# Substitutions in a nanobody against a GNAT family N-acetyltransferase

The target is a GNAT family N-acetyltransferase from Thalassomonas.

Target sequence: MLNIRQGSFEEAIAVKAGIPEMHGSETVKDLLARIGSSPYLLLVAEVDGELAGFKLGYETSGAEGTFYSWQGGVLPAYRSGGIAKKLLLAQESQVAELGYKRITVKSMNRYPHMMKMLLSNGYQISGYQEKTSPVDAKISFQKLLIPA

Starting nanobody, numbered sequentially along the chain: QVQLVESGGGSVQAGGSLRLSCAASGQTSNVKIMGWFRQAPGKEREGVAALRRRGSSTYYADSVKGRFTVSLDNAKNTVYLQMNSLKPEDTALYYCAAGNNLLVQRIVADQFRYWGQGTQVTVSA

Co-folded model of the target and the binder:
Amino acid sequence: MLNIRQGSFEEAIAVKAGIPEMHGSETVKDLLARIGSSPYLLLVAEVDGELAGFKLGYETSGAEGTFYSWQGGVLPAYRSGGIAKKLLLAQESQVAELGYKRITVKSMNRYPHMMKMLLSNGYQISGYQEKTSPVDAKISFQKLLIPA
Amino acid sequence: QVQLVESGGGSVQAGGSLRLSCAASGQTSNVKIMGWFRQAPGKEREGVAALRRRGSSTYYADSVKGRFTVSLDNAKNTVYLQMNSLKPEDTALYYCAAGNNLLVQRIVADQFRYWGQGTQVTVSA
């Protein structure tokens, strides 16, 4: 049974350690340093009590009402069950209820599945940062949240 | 930077009451959750109670539900913990904590950025 709930940084680190494309070297201190004093939201997904995924974001500094979806991932054994989309929608619902008007996300051409999911769920491309290789280009997405 | 100063600790007989206060000062605009942890000798620090500064969301550990009440005076940036029906098991160093987490469905220490020095509560049989 899938359950999406408030997570801890240690839980996020534990999920990240099981995801090959994510670094396992980040500590709780590293996550806190990046977030700084910004308001943040950390969600985890559980399947039958087992951690399966996480989603972490924070309010954009100097842009009240804008929430940055910083990172997230789903363990390989739990992929294809729509958990990444459910975490995305749960994050949207929570921050919309809290009064945020916009979510922003960054992705890369190397992650086409993530980009397809964002576009299919109402995100629009808002920026493109060139890199030496197109697969490394950073692509910014945004979505306006209702109600405002 | 945020500073938290606890007060109101002391000694009381079982069945008694105490009220802890925690005044927050400094750059508090991004403090969204305030609450209380406690640590007894030889034990891990545990979450006791917390609230979101805006709205009505609160959290209580099962061991204190019905006995402890967390509240906030936004004008004074002060969170309170009213502790009633105290038991010897409540003896601990009580810490005020504050964080920028947007949810209070549970209390985990790694989610709180700012900590007070602690105030001792001793409950005698």

Every structure and binding outcome here is a computational prediction, not a measurement.

## Design 1: D110V

Binder D110, in CDR3, hydrogen-bonds to the backbone of target F9 and E10 and rests against F9, despite sitting near E10's negative charge. Introducing D110V lowers the predicted affinity, so the starting sequence remains the incumbent.

V110 has no steady contact, and binder R106, V108 and Q111 also lose contacts along target Q6 to S8. Valine removes the charge repulsion but cannot accept hydrogen bonds with its side chain. Those bonds probably matter more, since aspartate suits the exposed backbone NH groups at the start of a helix.

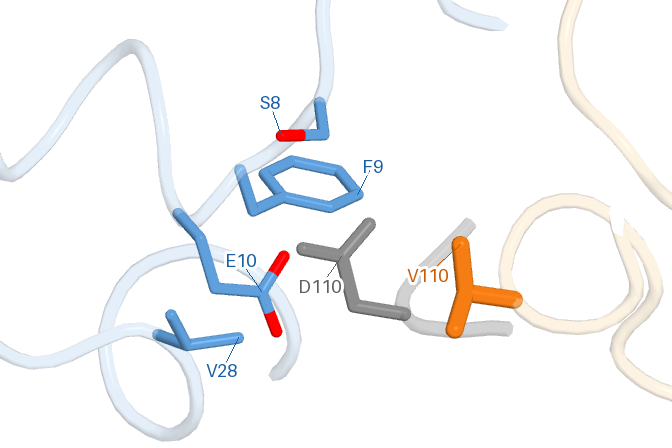
D110V near target S8, F9 and E10, with the old side chain gray, the new one orange and target residues blue. These views use one predicted model apiece and draw its polar contacts as dashes; the text counts only contacts that most of the models share.

## Design 2: L103I

L103 in CDR3 lies against target Q6 and L41, and its backbone hydrogen-bonds to Q6. With L103I, predicted binding improves over the incumbent, and the substitution is carried forward.

I103 keeps the same contacts, while neighboring L102 now reaches target F67. Isoleucine's β-branch favors an extended backbone, which may seat its neighbor better.

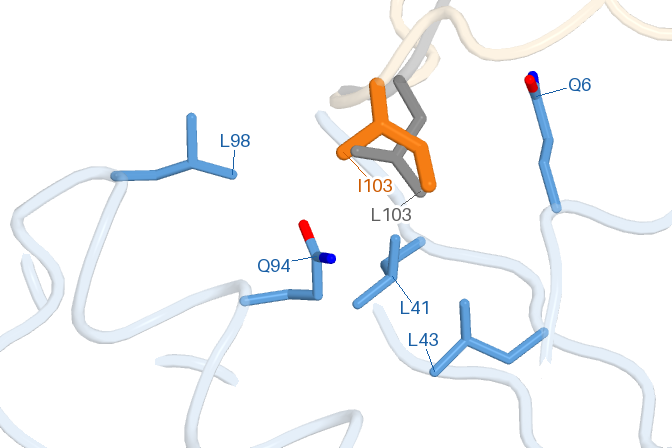
L103I beside target Q6, L41 and L43.

## Design 3: R106Y

R106 in CDR3 bonds through its backbone to target Q6 and holds a positive charge near target R5. The modelled interface after R106Y is plausibly as stable as before, and the incumbent keeps arginine.

Y106 adds hydrogen bonds to the backbone of target Q6, G7 and S8 and leans on Q6 and G7. However, binder I103 loses its bond to Q6, and binder V108 and Q111 come off S8. The gains and losses may simply cancel.

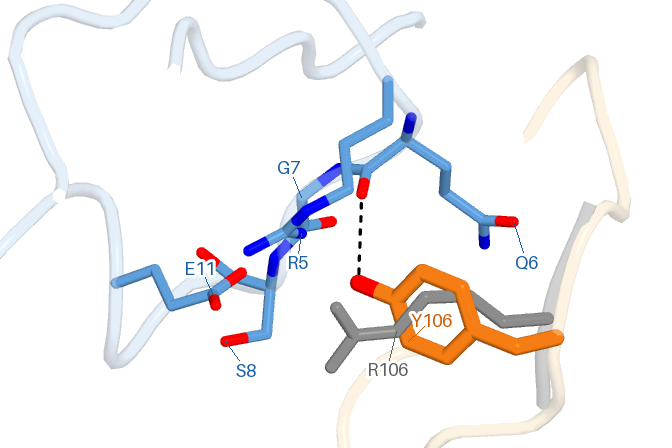
R106Y with target R5 through S8 and E11.

## Design 4: N100Y+D110K

N100 in CDR3 hydrogen-bonds to the backbone of target G36 and S38, touches S37, S38 and Y40, and pairs backbone to backbone with Y40. Binder D110 holds the backbone of target F9 and E10. Computed against the incumbent, N100Y+D110K is strongly negative for binding and is discarded.

The nanobody cannot be placed reliably, so there are no new contacts to read. Tyrosine may crowd the target loop, and lysine cannot accept aspartate's hydrogen bonds, but the two effects are not separated.

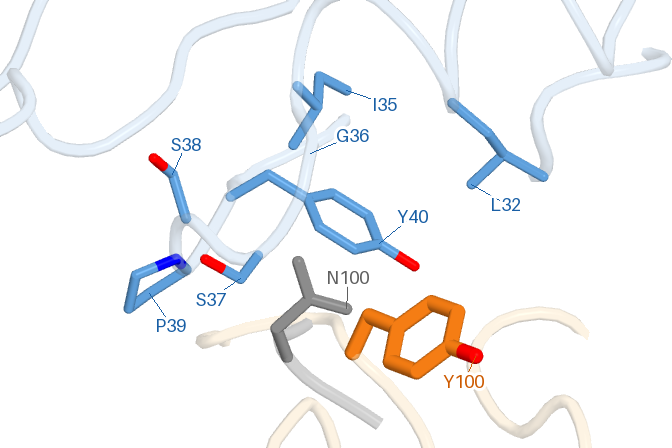
N100Y beside the target stretch from I35 to Y40.

## Design 5: N101L

N101 in CDR3 sits against target Y40. If N101L goes ahead, the incumbent is expected to be outperformed, so L101 joins I103.

Leucine touches the same tyrosine, and binder D110 gains contact with target S8. A nonpolar side chain likely covers the aromatic ring better than an amide, which is costly to strip of water.

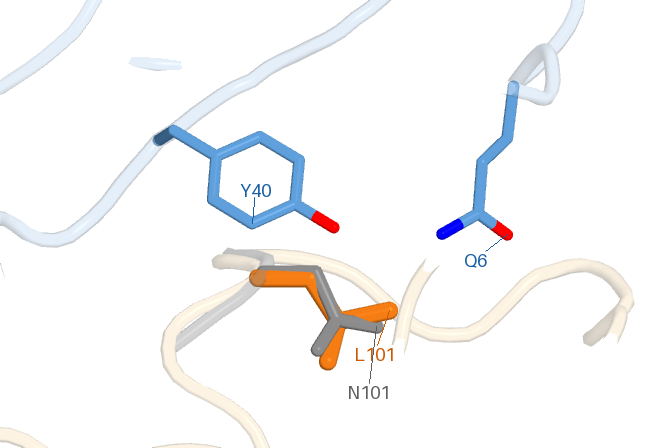
N101L next to target Q6 and Y40.

## Design 6: L101E

The binder's new L101 has target Y40 as its partner. Introducing L101E reduces the computed affinity, and leucine stays.

E101 touches and hydrogen-bonds to both target Q6 and Y40. Elsewhere, binder V108 and D110 leave target S8, and D110 loses its bond to target F9. The added hydrogen bonds probably fail to repay those losses and the cost of partly burying a charge.

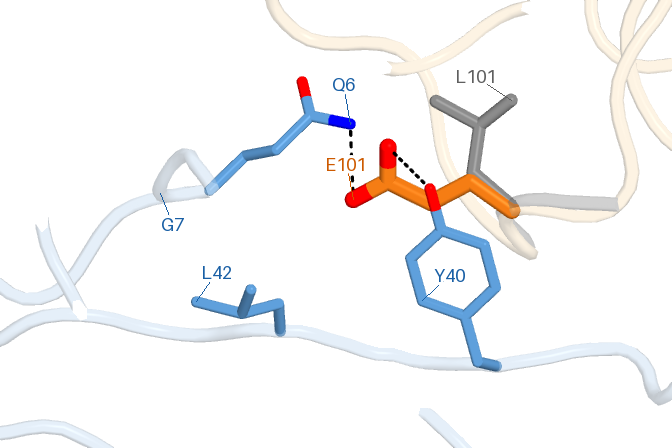
L101E with target Q6, G7 and Y40.

## Design 7: L102I+D110R

L102 in CDR3 nestles among target P39, Y40, F67, L98 and Y100 and pairs with Y40's backbone. Binder D110 engages target S8, F9 and E10. With L102I+D110R, predicted binding deteriorates sharply, and neither substitution is kept.

No trustworthy bound arrangement emerges. Isoleucine may fit the hydrophobic patch poorly, and arginine, like valine, lacks aspartate's acceptor oxygens. Either or both could be responsible.

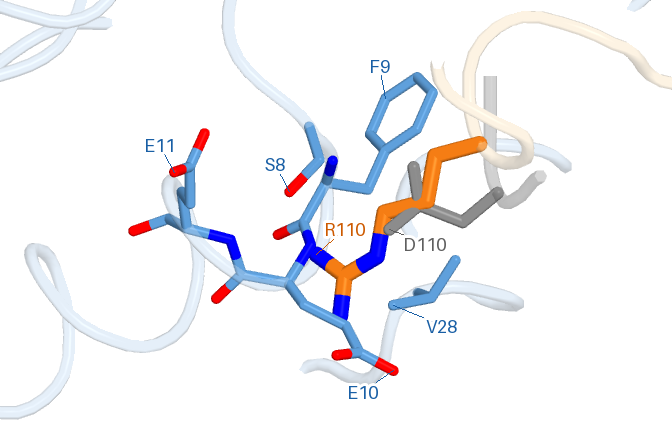
D110R near target S8 through E11, with the variant laid onto the earlier design's pose.

## Design 8: Q111P

Q111 in CDR3 hydrogen-bonds to the backbone of target G7, while its own backbone bonds to target Y40. The interface after Q111P is predicted to be far less stable, so glutamine stays.

P111 only grazes Y40. Binder I103 trades target Q6 for Q94, and binder R54 picks up the backbone of target L98, suggesting a shifted pose. Proline has neither a side-chain amide nor a backbone NH, and its ring may also distort the loop.

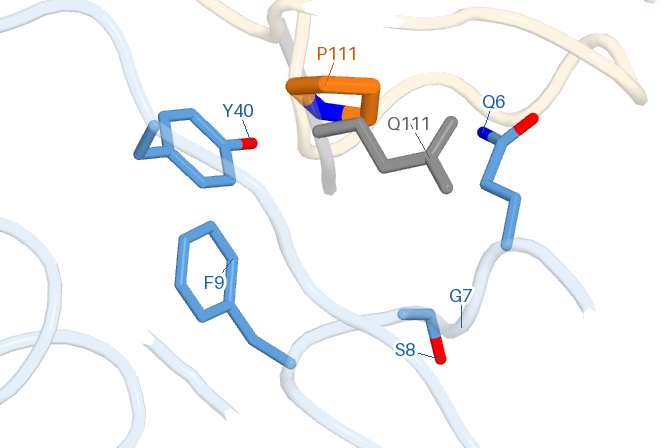
Q111P with target Q6 through F9 and Y40.

## Design 9: N30L

N30 in CDR1 hydrogen-bonds to the backbone of target S37 and touches S37 and P39. Computed against the incumbent, N30L comes out about flat for binding and is not adopted.

L30 retains only the packing against S37. Binder I103 and Q105 lose backbone bonds to target Q6, and binder R52 leaves target L98. The contacts do not explain why these losses cost so little.

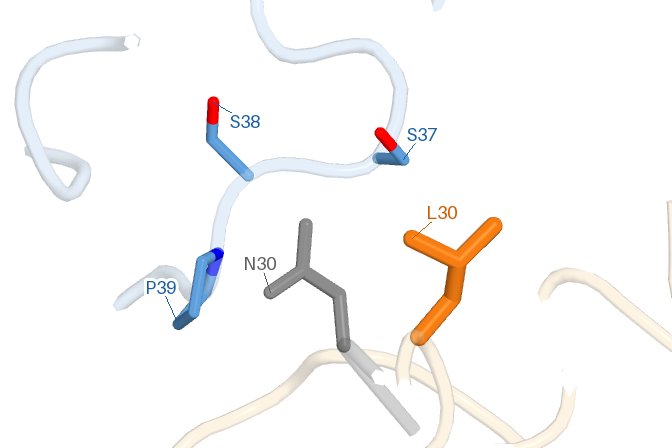
N30L beside target S37, S38 and P39.

## Design 10: N100S+R113Q

Binder N100 bonds to the backbone of target G36, S38 and Y40 and lies against that stretch. R113, also in CDR3, touches target G36 and bonds to its backbone. If N100S+R113Q goes ahead, the incumbent is predicted to be overtaken, so both are carried forward with L101 and I103.

S100 keeps the bonds to target S38 and Y40, and Q113 keeps the one to G36, but both shed their packing. Smaller polar residues may satisfy this loop with less strain. Neither substitution is tested alone, so the credit belongs to the pair.

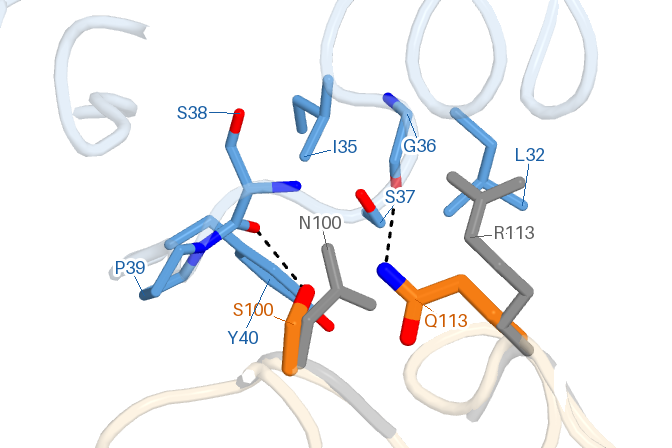
N100S+R113Q along target I35 through Y40.

## Design 11: S100F+V108Q

Binder S100 bonds to the backbone of target S38 and Y40, and V108 in CDR3 rests on target S8. Introducing S100F+V108Q greatly lowers the predicted affinity, leaving the incumbent in place.

F100 contacts target S37 and Y40 and keeps the backbone pairing, but loses the S38 bond. Binder Q108 merely brushes target G7, S8 and E11, while binder I103 and Q113 lose their hydrogen bonds. Bulk at position 100 may displace CDR3, though V108Q could contribute too.

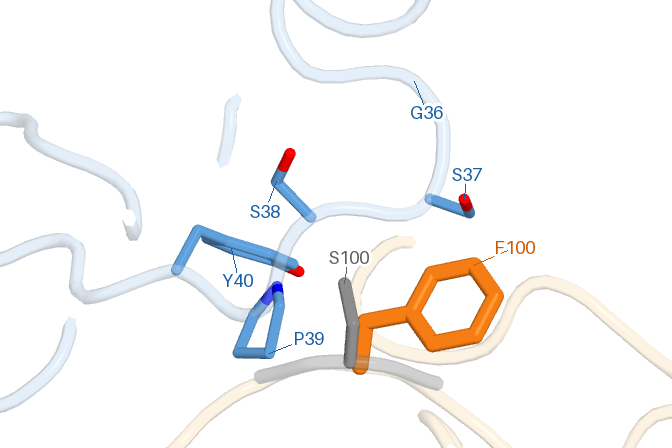
S100F beside target G36 through Y40.

## Design 12: N30D+R52G

Binder N30 bonds to target S37's backbone and touches S37 and P39, while R52 in CDR2 only skims target L98. With N30D+R52G, modelled binding falls far below the incumbent's, and the pair is dropped.

D30 keeps the packing without the hydrogen bond, G52 has no lasting contact, and binder I103 moves from target Q6 toward L98. Since N30L loses the same bond at little cost, the new charge or a loosened CDR2 is a likelier cause.

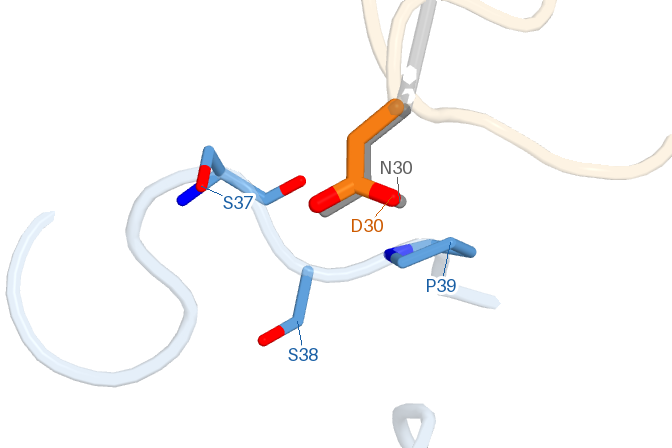
N30D near target S37, S38 and P39.

## Design 13: S100I

Binder S100 offers its hydroxyl to target S38's backbone and pairs its main chain with Y40. The computed interface after S100I is much less stable, so serine stays.

I100 lies against target S37 and Y40 and preserves the pairing, but the S38 bond disappears, as do the bonds from binder I103 and Q113. This substitution isolates position 100 and suggests that nonpolar bulk cannot replace a compact hydrogen-bonding group there.

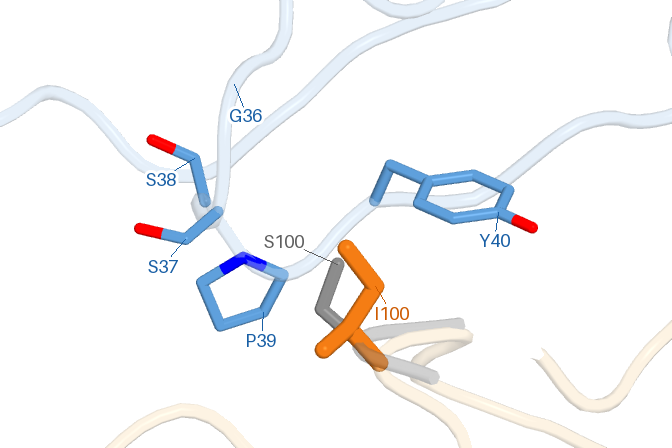
S100I with target S37, S38 and Y40.

## Design 14: S100D+L102V

Binder S100 and L102 both pair with target Y40's backbone, with S100 also bonding to S38 and L102 filling the patch around target F67 and L98. Computed against the incumbent, S100D+L102V is heavily negative for binding and is set aside.

The prediction gives no dependable pose. Aspartate may repel the loop's backbone carbonyls, and valine may be too short for the patch, but their shares are unknown.

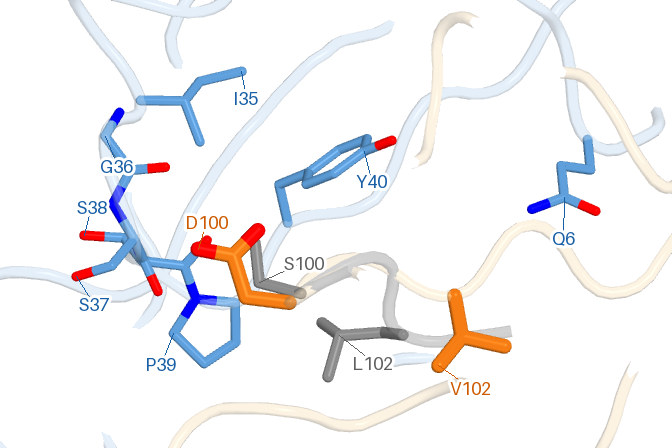
S100D+L102V near target I35 through Y40, with the variant laid onto the earlier design's pose.

## Design 15: V108L

Binder V108 sits against target S8. If V108L goes ahead, the incumbent is expected to remain the better binder, so valine is retained.

L108 still touches S8, and the contacts do not explain the drop. Valine's compact shape may suit the loop better.

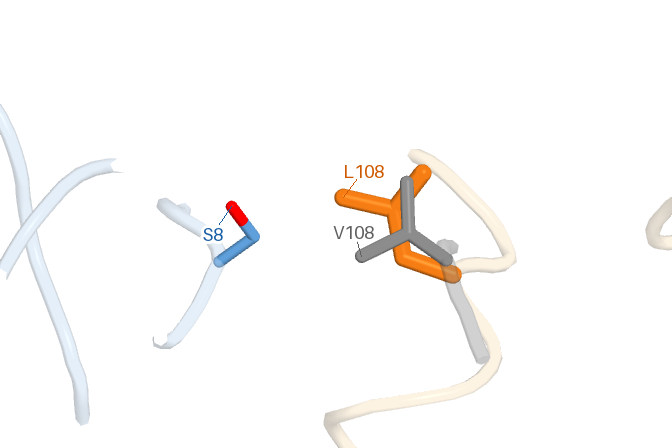
V108L next to target S8.

## The final design and what the predictions favor

The best overall is design 10, carrying N100S+N101L+L103I+R113Q. Its interface is confidently modelled, and it is predicted to bind far better than the start.

Final sequence: QVQLVESGGGSVQAGGSLRLSCAASGQTSNVKIMGWFRQAPGKEREGVAALRRRGSSTYYADSVKGRFTVSLDNAKNTVYLQMNSLKPEDTALYYCAAGSLLIVQRIVADQFQYWGQGTQVTVSA

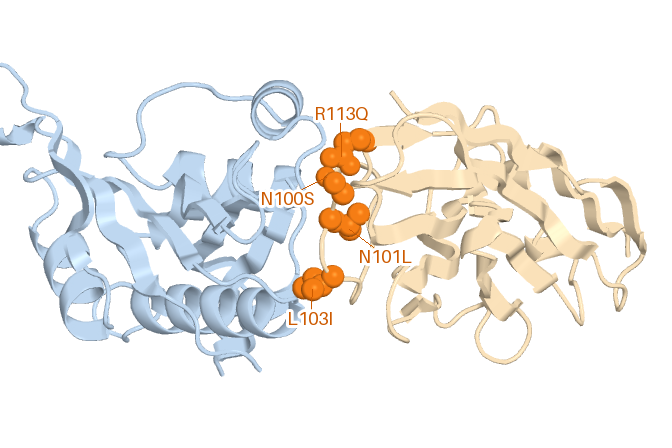
The final complex, with the target pale blue, the binder pale orange and side chains that differ from the start as orange spheres.

The predictions favor an interface carried by CDR3, with binder positions 100 and 102 pairing with target Y40's backbone, and positions 103, 105 and 106 bonding to target Q6. They prefer a small, neutral hydrogen-bonding residue at binder position 100, followed by a hydrophobic run: L101 on target Y40, L102 in the patch around target F67, and I103 against target L41. Serine at 100 and glutamine at 113 are favored as a pair, and the case for L102 rests on its contacts and on double substitutions.

Further along the binder, they favor compact V108, with D110 and Q111 hydrogen-bonding to the target backbone. Positions 30 and 106 tolerate leucine and tyrosine, respectively. The predictions argue against nonpolar bulk at 100, glutamate at 101, larger residues at 108, losing the aspartate at 110, proline at 111, and the combination N30D+R52G.